Substitutions in a nanobody directed at the ribosomal-processing protease Prp

The target was the bacterial cysteine protease Prp.

Target sequence: MIKAEFYESDGFKKGFRVKGHAEYADKGHDIVCAAVSTAVSMAANIITDGFGIDAEVSAVDDEIDLNVKAPDEHSEAVLNILVAQLGMILEEFPDTIKITISEV

Starting nanobody, numbered sequentially along the chain: QVQLQESGGGLVQTGGSLRLSCKASGRTSGIKETAWSRQAPGKQREFVASINRGGDITYYSGSVKGRFTVSRDNAKETVYLQMNDLKPEDSAVYYCAAYLRFTVIRPGDNADYWGRGTQVTVSS

A model of the two together, with the target as the first chain:
Amino acid sequence: MIKAEFYESDGFKKGFRVKGHAEYADKGHDIVCAAVSTAVSMAANIITDGFGIDAEVSAVDDEIDLNVKAPDEHSEAVLNILVAQLGMILEEFPDTIKITISEV
Amino acid sequence: QVQLQESGGGLVQTGGSLRLSCKASGRTSGIKETAWSRQAPGKQREFVASINRGGDITYYSGSVKGRFTVSRDNAKETVYLQMNDLKPEDSAVYYCAAYLRFTVIRPGDNADYWGRGTQVTVSS
């Protein structure tokens, strides 16, 4: 199960923590893990490199974290699109991802 | 046309637990998201938690994160709110709301259908 936690402050998404493994196929070549990793990496790169937004990004063990210092409409849009993309993966591969969004 | 009926409210001591239910009836196939909101006397209604039709995407307000859990049983057309570690400030009328669209942002006050509410009272 991949667990994707998204955080909001003052009505804007500001970051996420994505961790775990999808137990859909044999280990080491999980299609869902590859799709999620690609979507998460692209979202992070768009925020930091595409828009030049100040964010802390870390990837340690099986976890990737992103935290935007001063969220704006661009980082909000990218993070909303990431949530939507994870939802599309779930349509094809049910029960592989749990998405939780919380205010902090 | 959809009807929503909340149940499970009541009086509970601080630190206690309650489980609220929201049963949907009528033309329920169009519901994409269900949310819980609450309103204390003299205060504006506030968002509590929501869950999409698939049950894979949940949303929690900061005031209930880690204490409340939203879940659903599609066979019964029912959404649940498990409320643990209840505090006096959780006392309110709890409303169920249904949306005919899903969005990745927090559900707003523009729900397509509302329930009548159920009272939760948390005593010291």

All structures and changes in binding described here came from computation, not experiment.

(1) The first mutant combined Asp56→Val and Thr58→Tyr in the binder's CDR2 with Val104→Phe in CDR3. Asp56 had touched target Leu90, Thr58 had hydrogen-bonded to target Thr100, and Val104 had rested against target Asn80, Val83 and Ala84. The predicted verdict was a greatly impaired binder. No reliable complex emerged; the larger aromatic rings may have crowded the interface, but no substitution could be singled out.

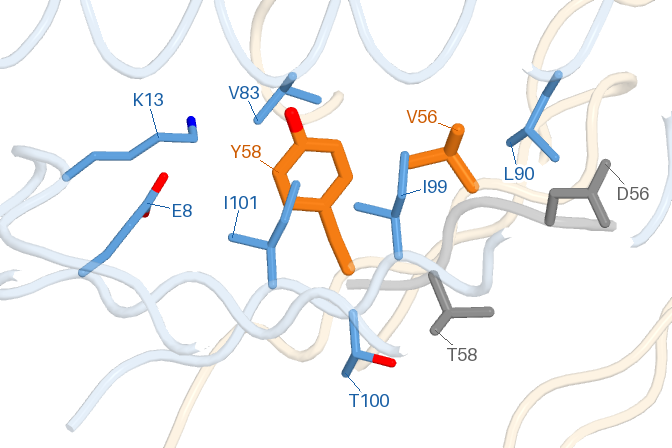
Asp56→Val and Thr58→Tyr overlaid on the parent's pose near target Leu90, Ile99 and Thr100, with old side chains gray, new ones orange and target residues blue. The close-ups each come from a single predicted structure, whose polar contacts are dashed; some don't hold up in repeat predictions, and the text doesn't count them.

(2) Tyr59→Asp replaced a CDR2 residue that hydrogen-bonded to target Glu8 and packed against Glu8 and Ile101. It was predicted to disfavor complex formation strongly, and the binder could not be placed with confidence. Aspartate probably forfeited the ring's packing while bringing negative charge toward Glu8.

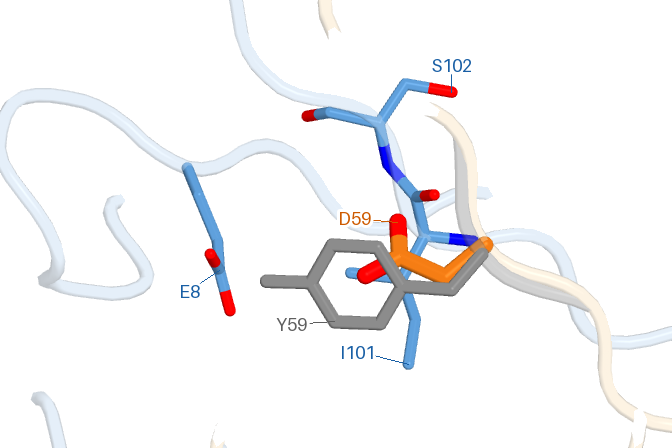
Tyr59→Asp overlaid on the parent's pose beside target Glu8 and Ile101.

(3) Asp56→Gly removed a side chain that touched target Leu90 and lay near the like-charged target Asp95. With glycine, predicted affinity rose, and this mutant became the parent. The Leu90 contact disappeared, but the backbone hydrogen bond to target Ile99 remained. Relief of charge repulsion, perhaps with greater backbone freedom, plausibly outweighed the lost packing.

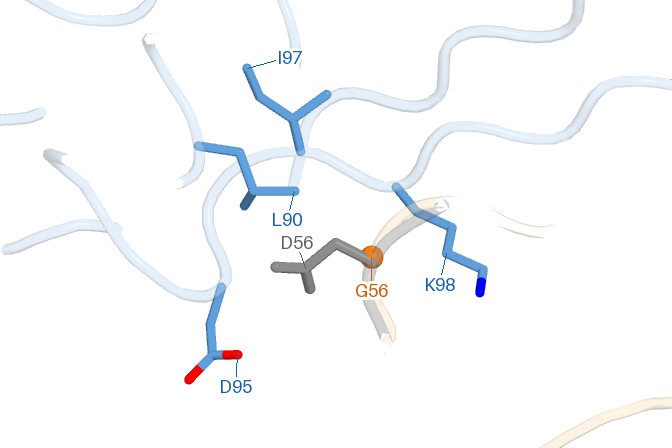
Asp56→Gly with target Leu90 and Asp95.

(4) Gly55→Ala, Thr58→Tyr and Tyr59→Arg altered CDR2 residues that hydrogen-bonded to target Lys98, Thr100 and Glu8, respectively. The modelled result was a much poorer binder. All three bonds vanished, as did one from the binder's Val104 backbone to target Lys13. Tyr58 kept its backbone pairing and leaned on Lys98, while Arg59 touched only target Ile101, forming no salt bridge with Glu8. The combined losses probably explained the decline.

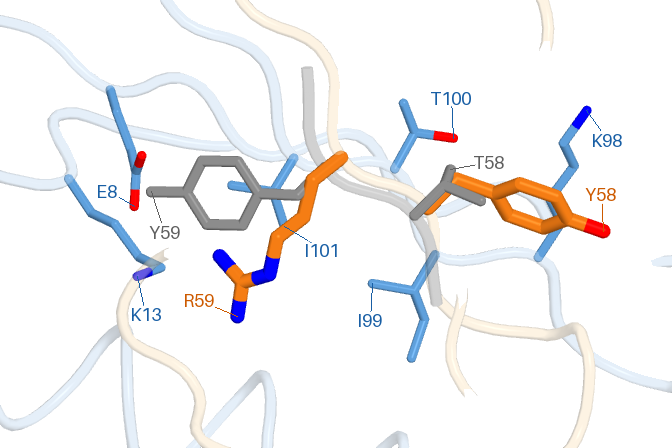
Thr58→Tyr and Tyr59→Arg with target Glu8, Lys98, Thr100 and Ile101.

(5) Gly56→Pro changed the residue whose backbone paired with target Ile99. Complex formation was computed to be far less favorable, and no dependable pose was found. Proline lacks an amide hydrogen and restricts the backbone, either of which could have disrupted pairing with the target strand.

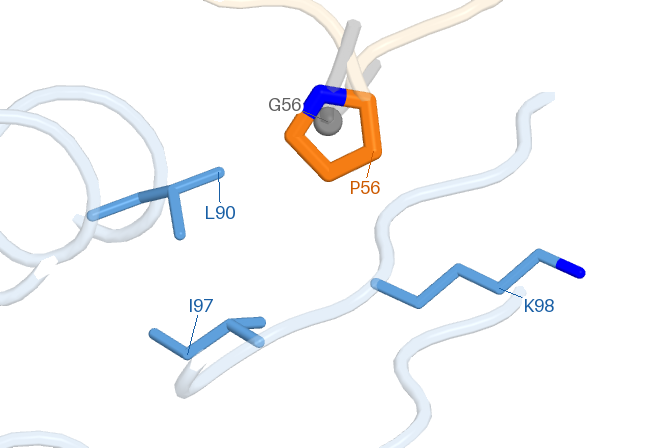
Gly56→Pro with target Leu90, Ile97 and Lys98.

(6) Tyr59→Asn exchanged the ring contacting target Glu8 and Ile101 for a small, neutral amide. Expected affinity fell sharply, leaving the binder's position uncertain. Because asparagine fared poorly without aspartate's charge, the loss of tyrosine's reach and packing seemed a better explanation than repulsion alone.

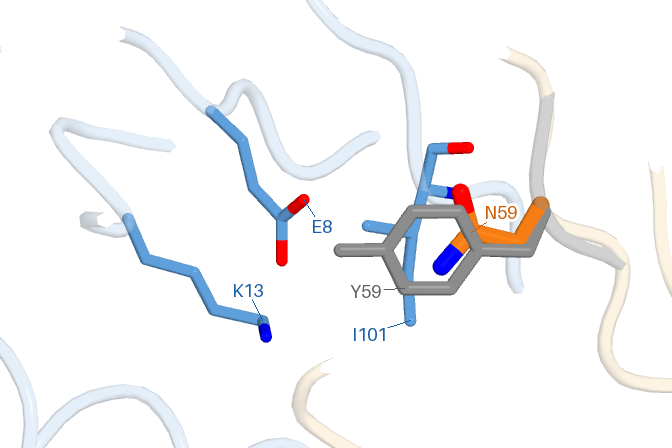
Tyr59→Asn with target Glu8, Lys13 and Ile101.

(7) Ile57→Phe, Thr58→Gln and Tyr59→Lys replaced consecutive CDR2 residues whose side chains met target Ile99, Thr100, and Glu8 with Ile101, respectively. The mutant was predicted to be severely impaired and gave no credible complex. Lysine offered a charge complementary to Glu8, but losing the tyrosine may by itself have accounted for the result.

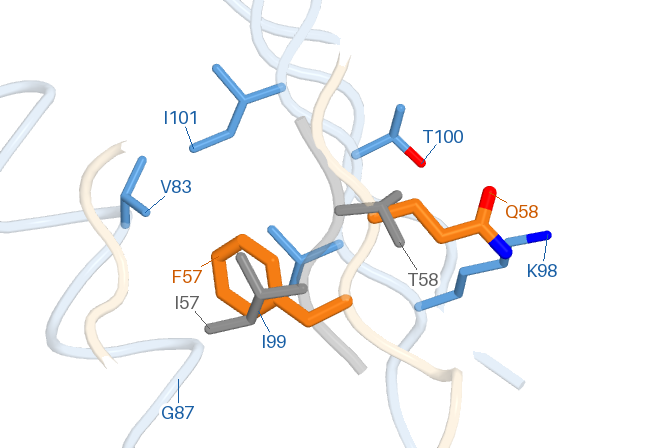
Thr58→Gln and Ile57→Phe with target Val83, Ile99, Thr100 and Ile101.

(8) Ile57→Arg altered the binder side chain lying against target Ile99. In the model it weighed heavily against complex formation, and no pose could be trusted. A long, charged side chain was presumably ill suited to this nonpolar patch.

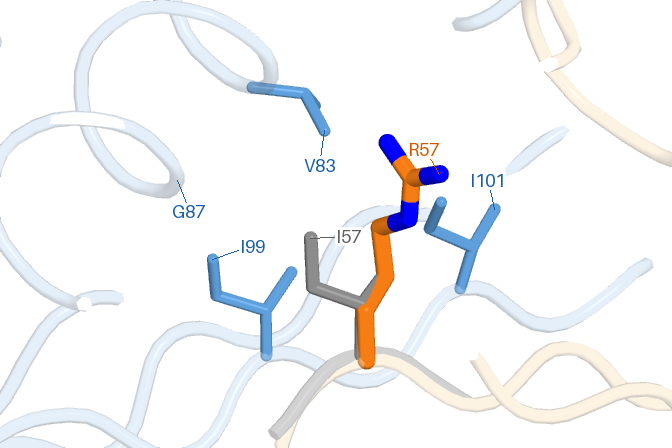
Ile57→Arg overlaid on the parent's pose near target Val83, Gly87 and Ile99.

(9) Gly56→Thr, Tyr59→Leu and Val104→Lys affected the binder's backbone pairing with target Ile99, its contacts with target Glu8 and Ile101, and its packing on the target helix around Val83. Predicted affinity dropped steeply, with no well-defined complex. Leucine could not replace tyrosine's hydrogen bond, and lysine may have fitted the helix poorly, although their effects were not separable.

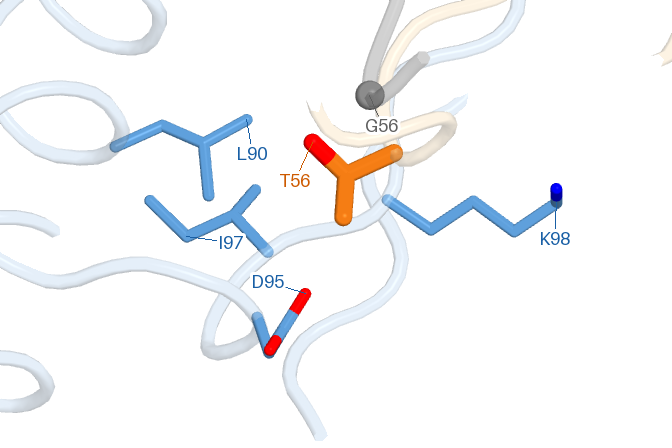
Gly56→Thr with target Leu90, Asp95 and Ile97.

(10) Ile57→Met and Tyr59→Glu were combined with Ile105→Leu in CDR3. Ile57 had contacted target Ile99 and Tyr59 target Glu8 and Ile101, whereas Ile105 only grazed target Lys13 and Asn80. The computed verdict was a far weaker binder, without a convincing pose. An acid facing Glu8 in place of the ring was one plausible cause.

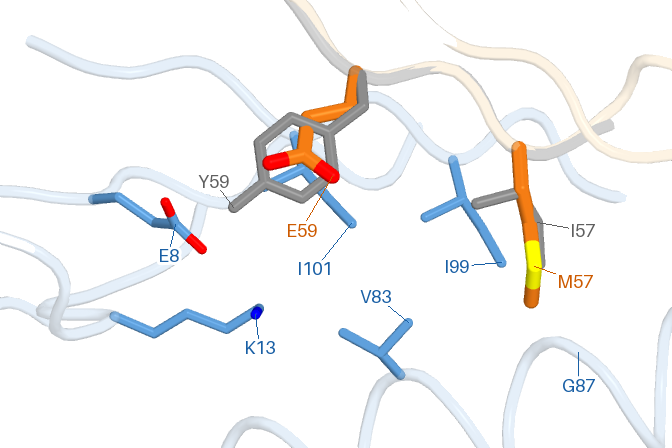
Ile57→Met and Tyr59→Glu overlaid on the parent's pose near target Glu8, Ile99 and Ile101.

(11) Tyr59→Gln placed a longer amide at the position contacting target Glu8 and Ile101. It was predicted to hinder complex formation greatly, and the binding mode was unresolved. Extra length and hydrogen-bonding capacity apparently did not compensate for the aromatic ring.

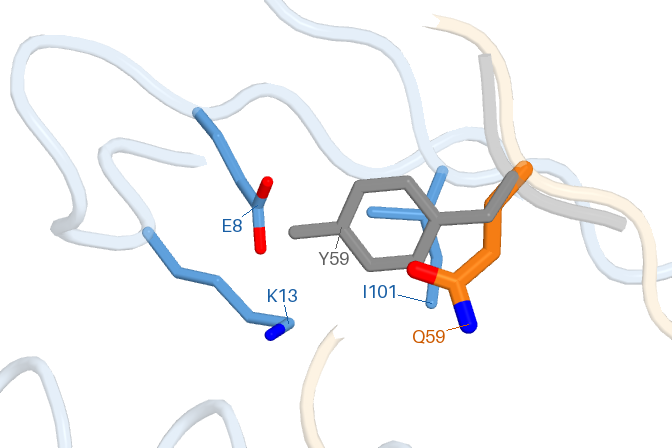
Tyr59→Gln with target Glu8, Lys13 and Ile101.

(12) Ile105→Arg replaced the CDR3 residue that made only marginal contact with target Lys13 and Asn80. Predicted affinity increased, and the substitution joined Gly56 in the parent. Arg105 formed a salt bridge with Glu76 on the target helix, probably gaining an interaction where there was little packing to lose.

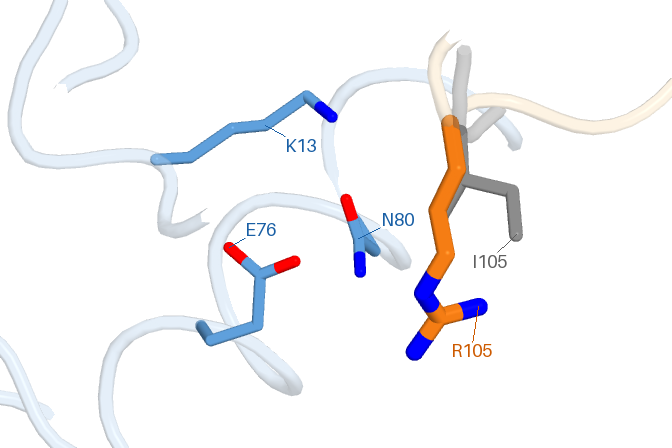
Ile105→Arg with target Lys13, Glu76 and Asn80.

(13) Ile57→Met, now tested alone, changed the residue packed against target Ile99. The prediction was for a greatly impaired binder. Met57 still touched Ile99 and also reached target Val83, so the contacts did not explain the decline. The site may prefer isoleucine's rigid, β-branched shape, which favors strand conformations.

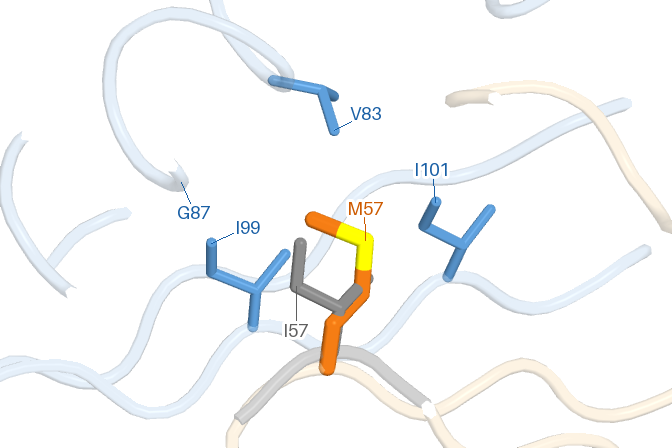
Ile57→Met with target Val83 and Ile99.

(14) Thr58→Ile, Tyr59→Gln and Val104→Ala replaced the binder's hydrogen-bond partners for target Thr100 and Glu8 and a side chain touching target Asn80, Val83 and Ala84. Together they were predicted to disfavor the complex strongly. Backbone pairing survived, but both side-chain hydrogen bonds and the Ala84 contact were lost. These losses apparently outweighed a new hydrogen bond from binder Lys65 to target Ser102 and added packing of binder Arg106 on target Glu103.

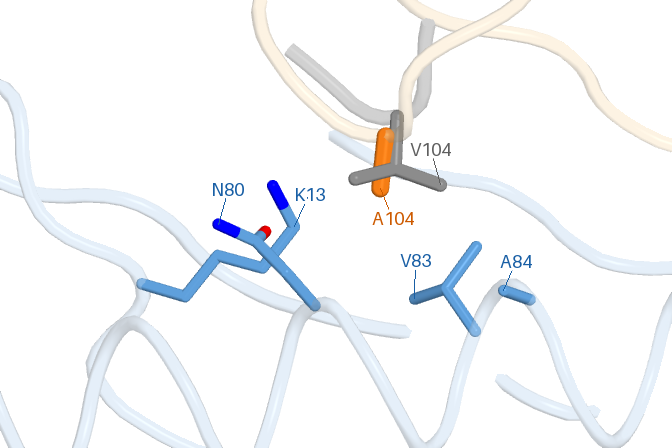
Val104→Ala with target Asn80, Val83 and Ala84.

(15) Gly55→His, Gly56→Ala and Arg105→Glu changed two glycines whose backbones bonded to target Lys98 and Ile99, and the arginine paired with target Glu76. Computed affinity fell a long way, and no reliable arrangement was obtained. Charge reversal probably turned attraction to Glu76 into repulsion, though the glycine replacements may also have contributed.

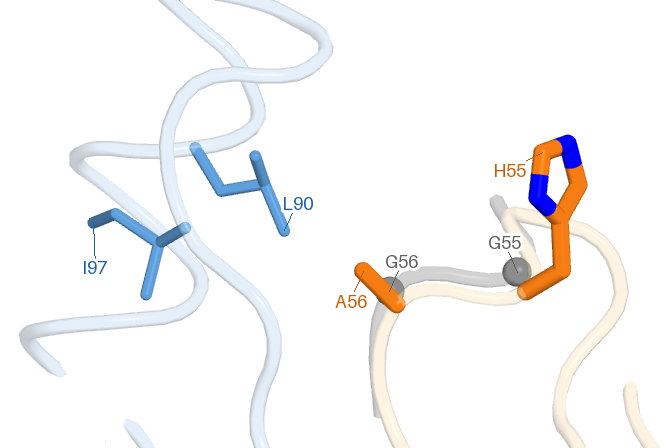
Gly56→Ala and Gly55→His with target Leu90 and Ile97.

(16) Leu100→Glu, Val104→Thr and Arg106→Lys all lay in the binder's CDR3. Leu100 had no persistent target contact, Val104 packed against the target helix and bonded through its backbone to target Lys13, and Arg106 formed a salt bridge with target Glu103. The predicted verdict was an improved binder, and all three were retained. Thr104 preserved valine's contacts and added a hydrogen bond to target Asn80, against which binder Arg105 now also packed. Lys106 kept the salt bridge, and Glu100 made no steady contact. Threonine's hydroxyl on a valine-like frame may have helped, but no substitution was tested alone.

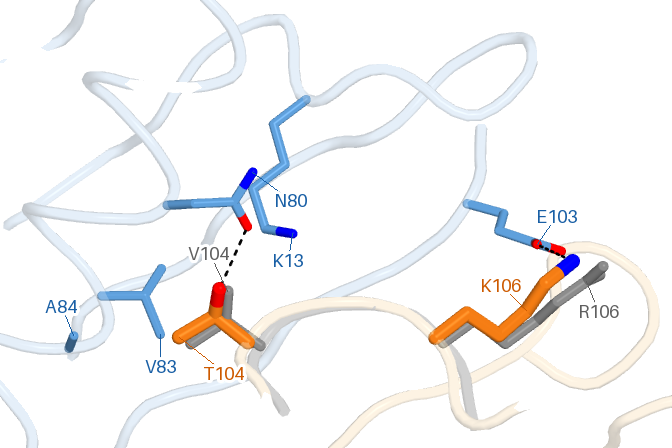
Val104→Thr and Arg106→Lys with target Asn80, Val83, Ala84 and Glu103.

Mutant 16 was the best design overall, carrying Asp56→Gly, Leu100→Glu, Val104→Thr, Ile105→Arg and Arg106→Lys. Its interface was modelled with confidence, and its predicted binding was far better than that of the starting nanobody.

Final sequence: QVQLQESGGGLVQTGGSLRLSCKASGRTSGIKETAWSRQAPGKQREFVASINRGGGITYYSGSVKGRFTVSRDNAKETVYLQMNDLKPEDSAVYYCAAYERFTTRKPGDNADYWGRGTQVTVSS

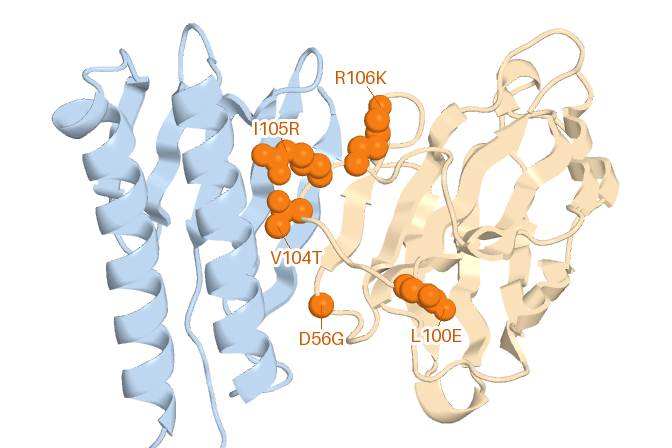
The whole final complex, with the target pale blue, the binder pale orange and side chains differing from the start shown as orange spheres.

Overall, the predictions favored a binder that paired backbone to backbone with target Ile99, Ile101 and Glu103, through binder residues 56, 58 and 60. Along this strand they favored glycine over aspartate at 56, isoleucine at 57 against target Ile99, and tyrosine at 59 against target Glu8 and Ile101. Binder Gly55 and Thr58 supplied hydrogen bonds to target Lys98 and Thr100, although neither was varied alone.

In CDR3, the predictions favored arginine at 105 facing target Glu76. The best design also had a small, β-branched residue at 104, able to pack on the target helix and hydrogen-bond to Asn80, and a positive side chain at 106 facing target Glu103. The changes to avoid were proline at 56, arginine or methionine at 57, and replacement of Tyr59, which accompanied a large predicted loss every time it was tried.